The surface that this nanobody covered was mostly helical, with a hydrophobic strip bordered by acidic side chains and a stretch of loop alongside. It belonged to a carrier domain-containing protein from Candidatus Gottesmanbacteria. Every structure and binding effect described here was computed, and however plausible, none was measured.

The target: MNNLGSIKNIISEQFGVSDNIIEPDAKLASDLNLTQLEIIDILTILSRKLKFALPDNIDIESIKSVSDIQNLIEENSEDL

The starting nanobody: QVQLVESGGGSVQAGGSLRLSCAASGQTSNIRVMGWFRQAPGKEREGVAALHKRYDYRYYADSVKGRFTVSLDNAKNTVYLQMNSLKPEDTALYYCAALVIFSSGNKRKQGKIYWGQGTQVTVSA

Folding the sequences together gives this model.
Amino acid sequence: MNNLGSIKNIISEQFGVSDNIIEPDAKLASDLNLTQLEIIDILTILSRKLKFALPDNIDIESIKSVSDIQNLIEENSEDL
Amino acid sequence: QVQLVESGGGSVQAGGSLRLSCAASGQTSNIRVMGWFRQAPGKEREGVAALHKRYDYRYYADSVKGRFTVSLDNAKNTVYLQMNSLKPEDTALYYCAALVIFSSGNKRKQGKIYWGQGTQVTVSA
């Protein structure tokens, strides 16, 4: 399953970020202008939509790029 | 519009506990995430803890895991930060923040962050 597409859809639709700048190496804060609270909202929405479990002990400061989100999804998904 | 009022700050000795409160008023049903940030003199503001209001997912900075607990009382529209085993490095001005999402003209949703005034926490050695 291509989780990059789902990540791009949520970030662009929910927060108005241009789809073409949402690439794996993009930095959530500096490149996409997302705050920590917005990142938390994105992760929570992704967890519900893609049906993966968010770990109870996430360090939100460690989630800095789109690829960090991809890794979080892969590490916590059984069906992907 | 959302207004946030923090309370519960103060001075304690290392090892002590404090409980911060953040009462939200206004259009609180639109709040998606509430969180606590802090800023010590000469340092950048940093995230401490946050809670997704709808799904009750809780997030913590590594420096406070196991010592701080964030919680929400929906009936009072109040988020709490229970701070245990306080250390001098926890000394900072603590801010409550809320992410509100609203639609503009049936197009893209937009988020706005509302901030409280801050409440001081001082932990002496």
């Amino acid at each position: 399953m291509n989780n990059l597409g789902s990540i791009k859809n949520i970030i662009s639709e929910q927060f108005g970020v241009s789809d073409n700048i949402i690439e794996p190496d993009a930095k959530l804060a500096s490149d996409l202008n997302l705050t920590q609270l917005e990142i938390i909202d994105i992760l929570t929405i992704l967890s519900r939509k893609l049906k993966f479990a968010l770990p109870d002990n996430i360090d939100i400061e460690s989630i800095k790029s789109v690829s960090d989100i991809q890794n979080l999804i892969e590490e916590n998904s059984e069906d992907l | 519009q959302v207004q946030l009022v923090e309370s519960g700050g103060g001075s304690v000795q290392a090892g002590g506990s404090l409980r911060l409160s953040c009462a939200a008023s206004g259009q609180t049903s639109n709040i998606r995430v509430m969180g606590w940030f802090r800023q010590a003199p000469g340092k950048e503001r940093e995230g401490v803890a946050a809670l997704h209001k709808r799904y009750d997912y809780r997030y913590y900075a590594d420096s406070v895991k196991g010592r701080f607990t964030v919680s929400l009382d929906n009936a009072k529209n109040t988020v709490y930060l229970q701070m245990n085993s306080l250390k001098p490095e926890d000394t900072a001005l603590y801010y409550c923040a809320a992410l509100v999402i609203f639609s503009s003209g049936n197009k893209r949703k937009q988020g706005k962050i509302y901030w409280g005034q801050g409440t001081q926490v001082t932990v002496s050695a």

Numbering ran sequentially along each chain, without an antibody scheme. Each mutant was made from the best design so far, the parent sequence, and compared with it. Mutations were always in the binder.

## V33L, Y55H and Y57F

With V33L, Y55H and Y57F together, predicted affinity fell. In CDR1, Leu33 lost valine's contact with target Leu37. In CDR2, His55 added a hydrogen bond to target Arg48, while Phe57 left target Thr44 for Ile40 and Ile58. The binder's Tyr59 also lost its hydrogen bond to Thr44. No one mutation could be blamed.

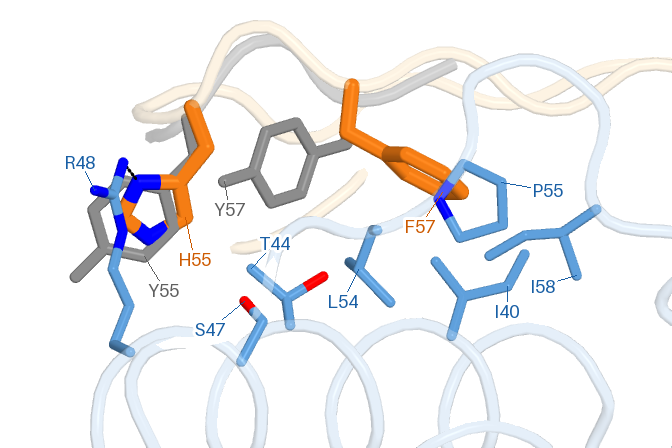
Y57F and Y55H near target Ile40, Thr44, Arg48 and Leu54, with old side chains gray, new ones orange and target residues blue. Only one of the repeated predictions is pictured each time, with dashes for its possible hydrogen bonds; the text follows the consensus of the predictions, so the two can differ.

## R32M and V33Y

The CDR1 mutant R32M, V33Y ranked far worse. In the parent sequence, Arg32 formed a salt bridge with target Asp41, and Val33 lay against target Leu37, Ile40 and Asp41. The mutant could not be placed reliably, so lost charge pairing and crowding by tyrosine remained only possibilities.

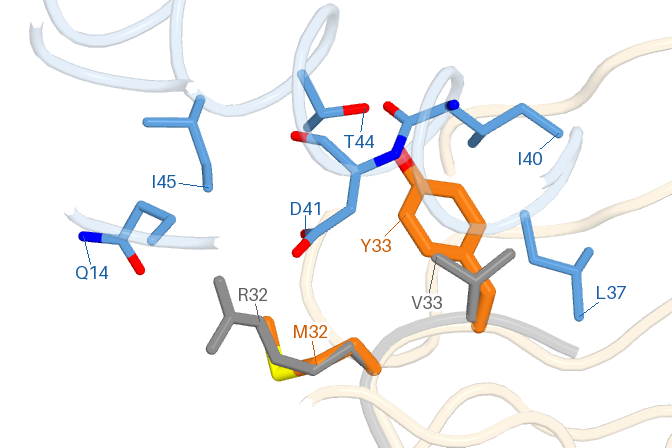
V33Y and R32M, laid onto the earlier pose, near target Leu37, Ile40 and Asp41.

## R58D and L99D

R58D with L99D gave a poorer predicted binder. Binder position 58 hardly met the target either way. In CDR3, however, Leu99 had nestled against target Leu37, Glu38 and Asp41, and aspartate put a negative charge beside those acids. Repulsion was a likely contributor.

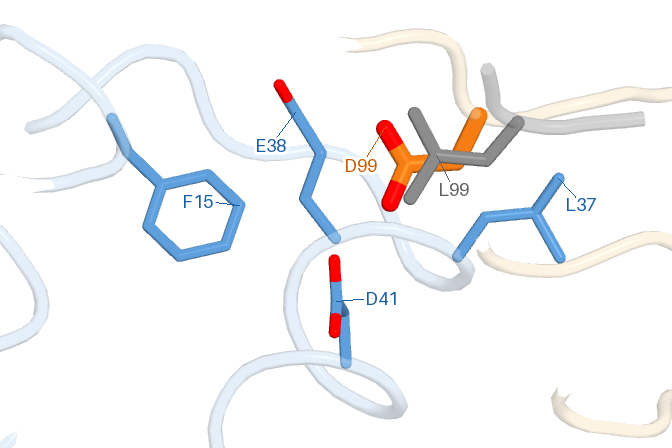
L99D with target Phe15, Leu37, Glu38 and Asp41.

## Y59M

Y59M raised predicted affinity and became the parent sequence. Methionine kept tyrosine's contacts with target Ile40, Ile58 and Ile60, giving up the hydrogen bond to Thr44. Meanwhile, binder Tyr57 gained a hydrogen bond to the backbone of target Pro55, and binder Tyr60 paired backbone to backbone with target Ile60. A slimmer, flexible side chain perhaps let CDR2 settle against the target loop.

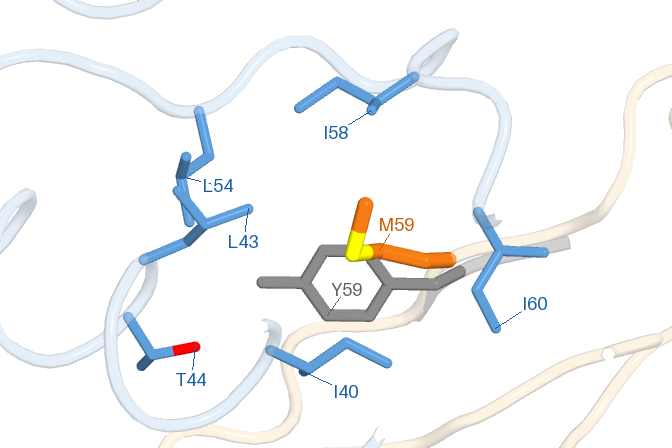
Y59M among target Ile40, Thr44, Ile58 and Ile60.

## A97S

A97S left predicted affinity about the same and was not kept. Alanine and serine, at the base of CDR3, both only grazed target Leu37, so the added hydroxyl apparently mattered little.

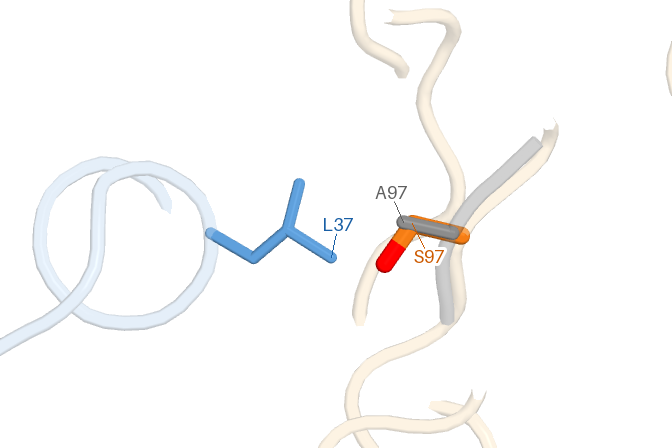
A97S beside target Leu37.

## V33L and G111F

Combining V33L with G111F made a far poorer predicted binder. Leu33 again lost target Leu37. In CDR3, Phe111 reached target Phe15, but the binder's Ile101 lost its own contact there. Either larger side chain might have disturbed the fit, as might the loss of glycine's flexibility.

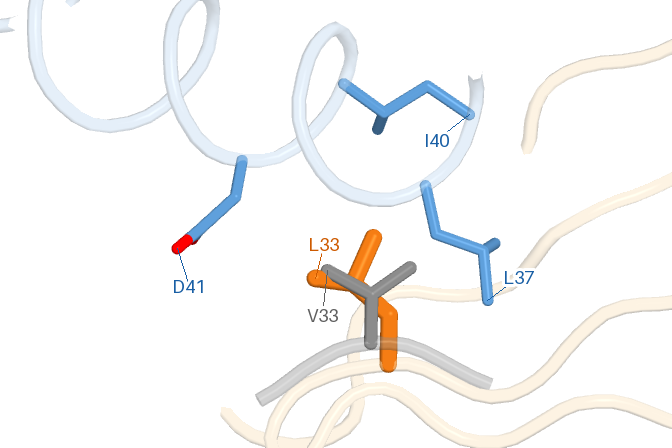
V33L with target Leu37, Ile40 and Asp41.

## M59Y, A97S and R108L

The mutant M59Y, A97S, R108L ranked worse. Tyr59 recovered its hydrogen bond to target Thr44, while in CDR3, Leu108 largely abandoned arginine's contacts with target Glu13 and Gly16. Since A97S alone had been neutral, suspicion fell on the other mutations.

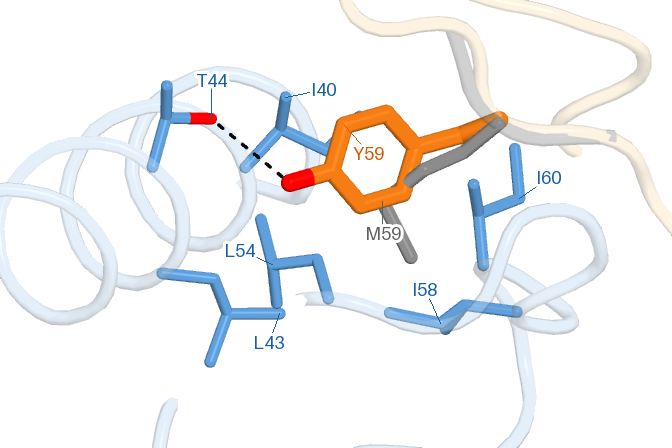
M59Y with target Ile40, Thr44, Ile58 and Ile60.

## H52S, I101V and R108K

H52S, I101V and R108K produced a better predicted binder, and all were carried forward. In CDR2, Ser52 gave up histidine's hydrogen bond to target Asp41. Val101 withdrew from target Phe15, and Lys108 kept Glu13 but not Gly16. Elsewhere, binder Arg32 gained a hydrogen bond to target Gln14, and binder Tyr57 regained Thr44. Smaller side chains may have let their neighbors fit better, although the contacts did not clearly explain the gain.

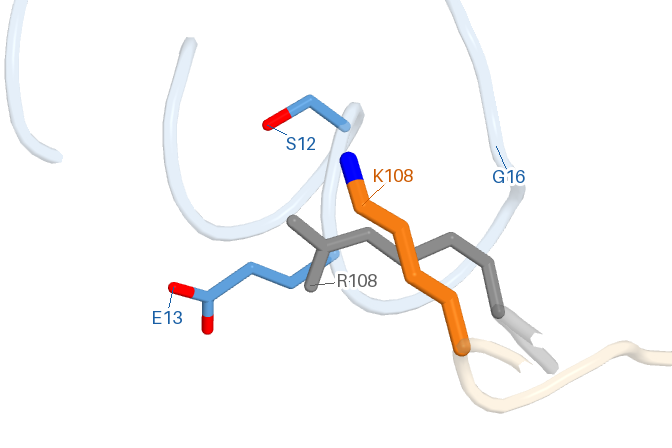
R108K near target Ser12, Glu13 and Gly16.

## S52L and Y57S

Predicted affinity fell sharply with S52L and Y57S. Leu52 picked up target Ile40 and Thr44, but Ser57 made no lasting contact. Tyrosine had lain against target Thr44 and Leu54 and bonded to the Pro55 backbone, and losing all that plausibly outweighed the new packing.

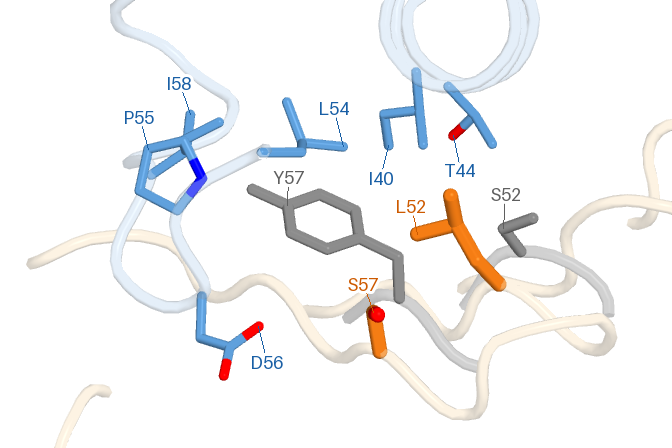
Y57S and S52L near target Ile40, Thr44, Leu54 and Pro55.

## L99I

L99I alone ranked far worse. Isoleucine met the same target residues as leucine, Leu37, Glu38 and Asp41, and CDR3 even gained contacts with target Gln14. The contacts therefore did not explain the drop. Branching closer to the backbone may have suited this spot badly.

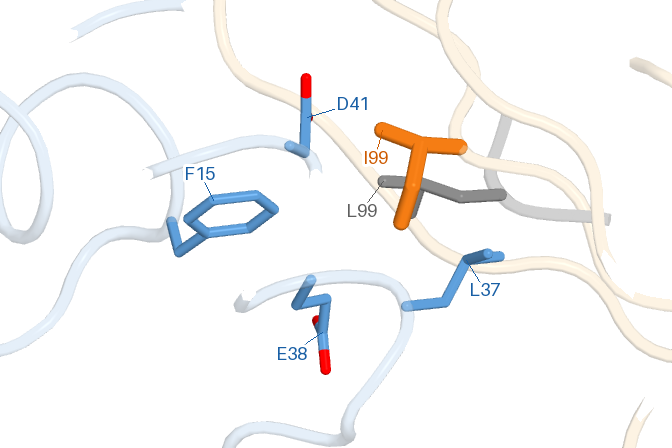
L99I with target Phe15, Leu37, Glu38 and Asp41.

## Y55F, Y57F and M59Y

Together, Y55F, Y57F and M59Y lowered predicted affinity. Phe55 added target Ile45 and a backbone hydrogen bond to Arg48. Phe57, lacking a hydroxyl, lost the bond to target Pro55, and Tyr59 no longer reached target Ile58. The binder's framework also lost backbone hydrogen bonds to target Gln36, Asp59 and Ile60, suggesting a looser fit.

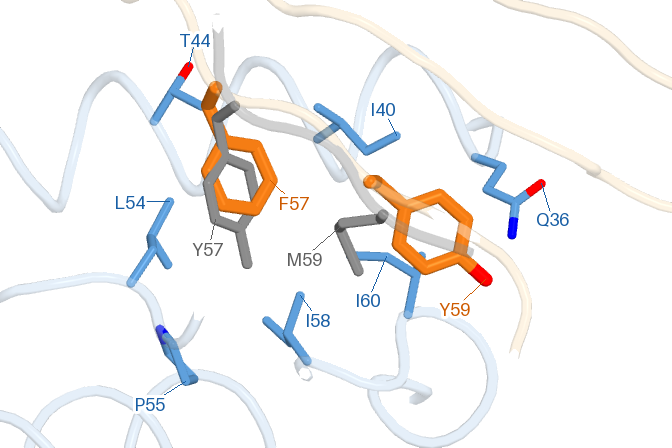
Y57F and M59Y near target Ile40, Thr44, Pro55, Ile58 and Ile60.

## Y57V and K109Q

The Y57V, K109Q mutant was a poorer predicted binder. Val57 touched target Ile40 and Ile58 in place of tyrosine's partners, Thr44, Leu54 and Pro55. In CDR3, Gln109 only brushed target Gln14, where lysine had packed. Either shorter side chain could have been responsible.

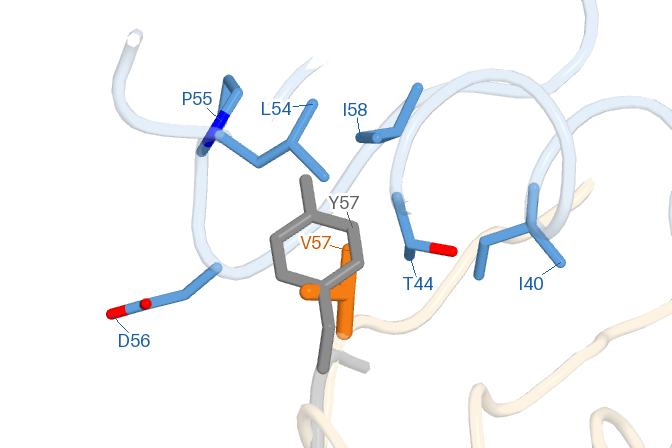
Y57V with target Ile40, Thr44, Leu54, Pro55 and Ile58.

## M59F

M59F ranked worse. Phenylalanine contacted the same target isoleucines as methionine, but the binder's Tyr57 lost its hydrogen bond to target Pro55. Hydrophobicity alone seemed insufficient, and a rigid ring may have displaced its neighbor.

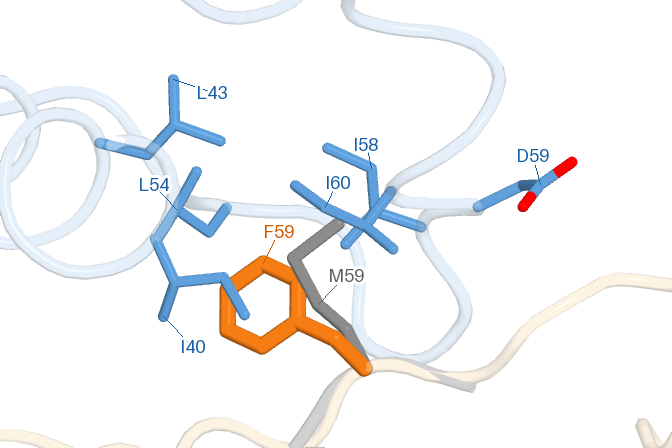
M59F among target Ile40, Ile58 and Ile60.

## M59Y

With M59Y alone, predicted affinity fell a long way. Tyrosine kept the target isoleucines and added Thr44, yet binder Tyr60 and Asp62 lost their backbone hydrogen bonds to target Ile60 and Asp59. As with phenylalanine, a ring appeared to cost bonds to the target loop.

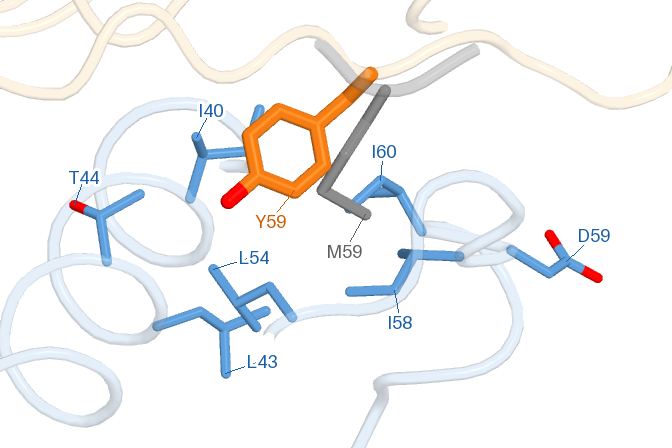
M59Y with target Ile40, Thr44, Ile58, Asp59 and Ile60.

## R32N and I113D

The mutant carrying R32N and I113D ranked better and became the parent sequence. Asn32 replaced the salt bridge to target Asp41 with a hydrogen bond and let go of Gln14. In CDR3, Asp113 kept isoleucine's contact with target Leu37 and added a hydrogen bond to Thr35, despite lying near the like-charged Glu38. Short, well-placed polar groups may have paid off, but neither mutation was tested alone.

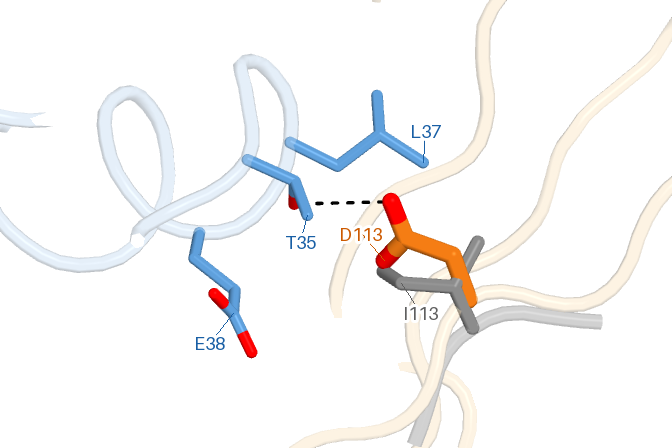
I113D with target Thr35, Leu37 and Glu38.

## Y57L

Y57L gave a much poorer predicted binder. Leucine retained target Thr44 but lost Leu54 and the hydrogen bond to Pro55. This single mutation suggested that the site needed tyrosine's reach and hydroxyl, in keeping with the earlier mutants here.

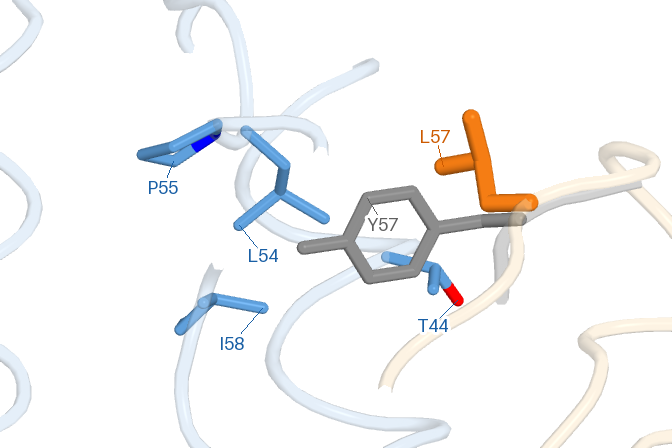
Y57L with target Thr44, Leu54, Pro55 and Ile58.

## Y55F

Y55F ranked about level with the parent sequence, which was retained. The ring still rested on target Thr44 and Arg48 and now also touched Ile45. This tyrosine's hydroxyl seemed dispensable.

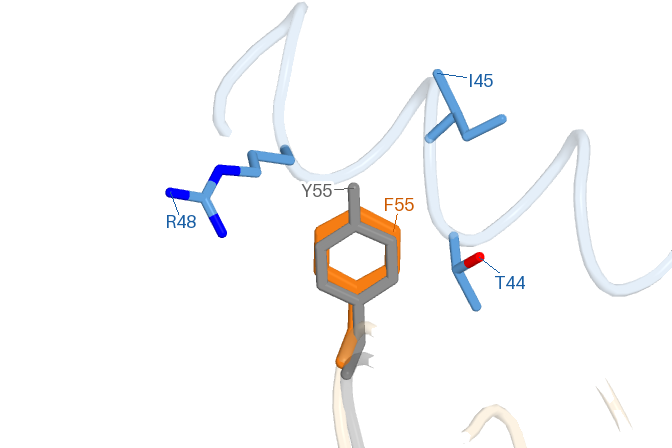
Y55F with target Thr44, Ile45 and Arg48.

## V33T

Predicted affinity was essentially unchanged by V33T, and valine stayed. Threonine kept target Leu37 and Ile40 while losing Asp41. Its valine-like shape probably preserved the packing that mattered.

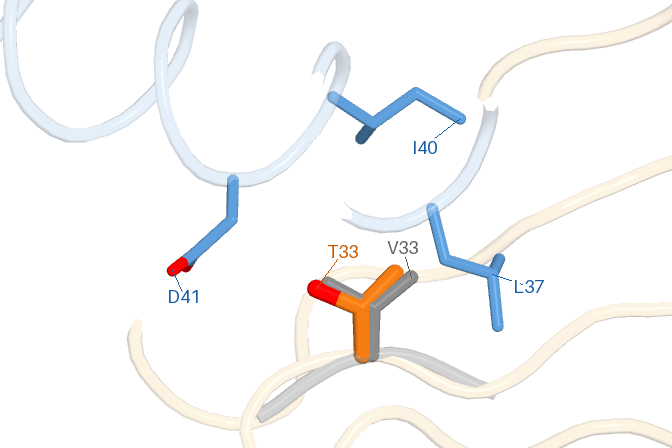
V33T with target Leu37, Ile40 and Asp41.

## A50G and L99A

A50G with L99A ranked worse. Position 50 in CDR2 only skimmed the target before and after. Leu99 had by then spanned target Phe15, Leu37, Glu38 and Asp41, whereas alanine reached only Leu37. Binder Val101 and Lys109 also lost their hold on target Glu13 to Phe15, suggesting that leucine had helped seat CDR3.

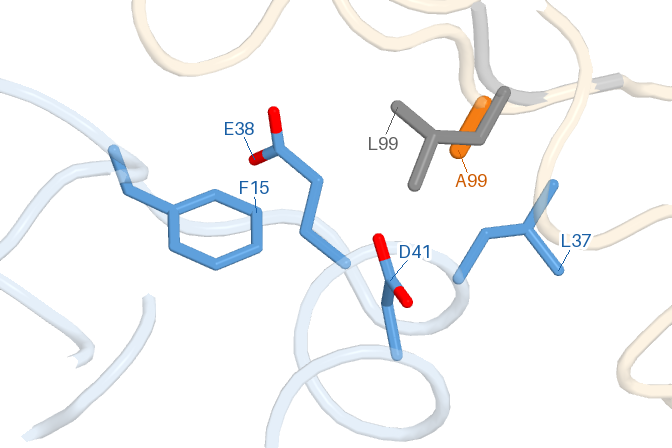
L99A with target Phe15, Leu37, Glu38 and Asp41.

## What the predictions favored

The best design carried R32N, H52S, Y59M, I101V, R108K and I113D. It ranked far better than the start, and its interface was modelled with confidence.

Its sequence: QVQLVESGGGSVQAGGSLRLSCAASGQTSNINVMGWFRQAPGKEREGVAALSKRYDYRMYADSVKGRFTVSLDNAKNTVYLQMNSLKPEDTALYYCAALVVFSSGNKKKQGKDYWGQGTQVTVSA

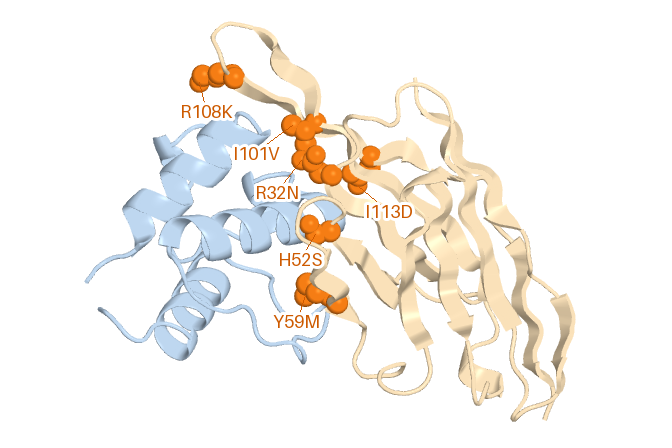
The final complex, with the target pale blue, the binder pale orange and side chains that differ from the start as orange spheres.

The predictions favored three binder side chains above all: flexible Met59 among target Ile40, Ile58 and Ile60; Tyr57 lying on target Thr44 and Leu54 and bonding to the Pro55 backbone; and Leu99 between target Phe15, Leu37, Glu38 and Asp41.

Around these, they accepted a small branched residue at binder position 33 and either tyrosine or phenylalanine at 55. Asn32 and Asp113, bonding to target Asp41 and Thr35, were favored as a pair, and Ser52, Val101 and Lys108 only as a group. Binder Arg54 supplied a salt bridge to Asp41 in the final model but was never varied.

The predictions argued against rings at binder position 59, shorter side chains at 57 and even isoleucine at 99. Less certainly, because other mutations came with them, they disfavored bulk at 33 and aspartate or alanine at 99. Above all, they favored side chains that fitted the hydrophobic strip while preserving hydrogen bonds to the backbone of the target's loop.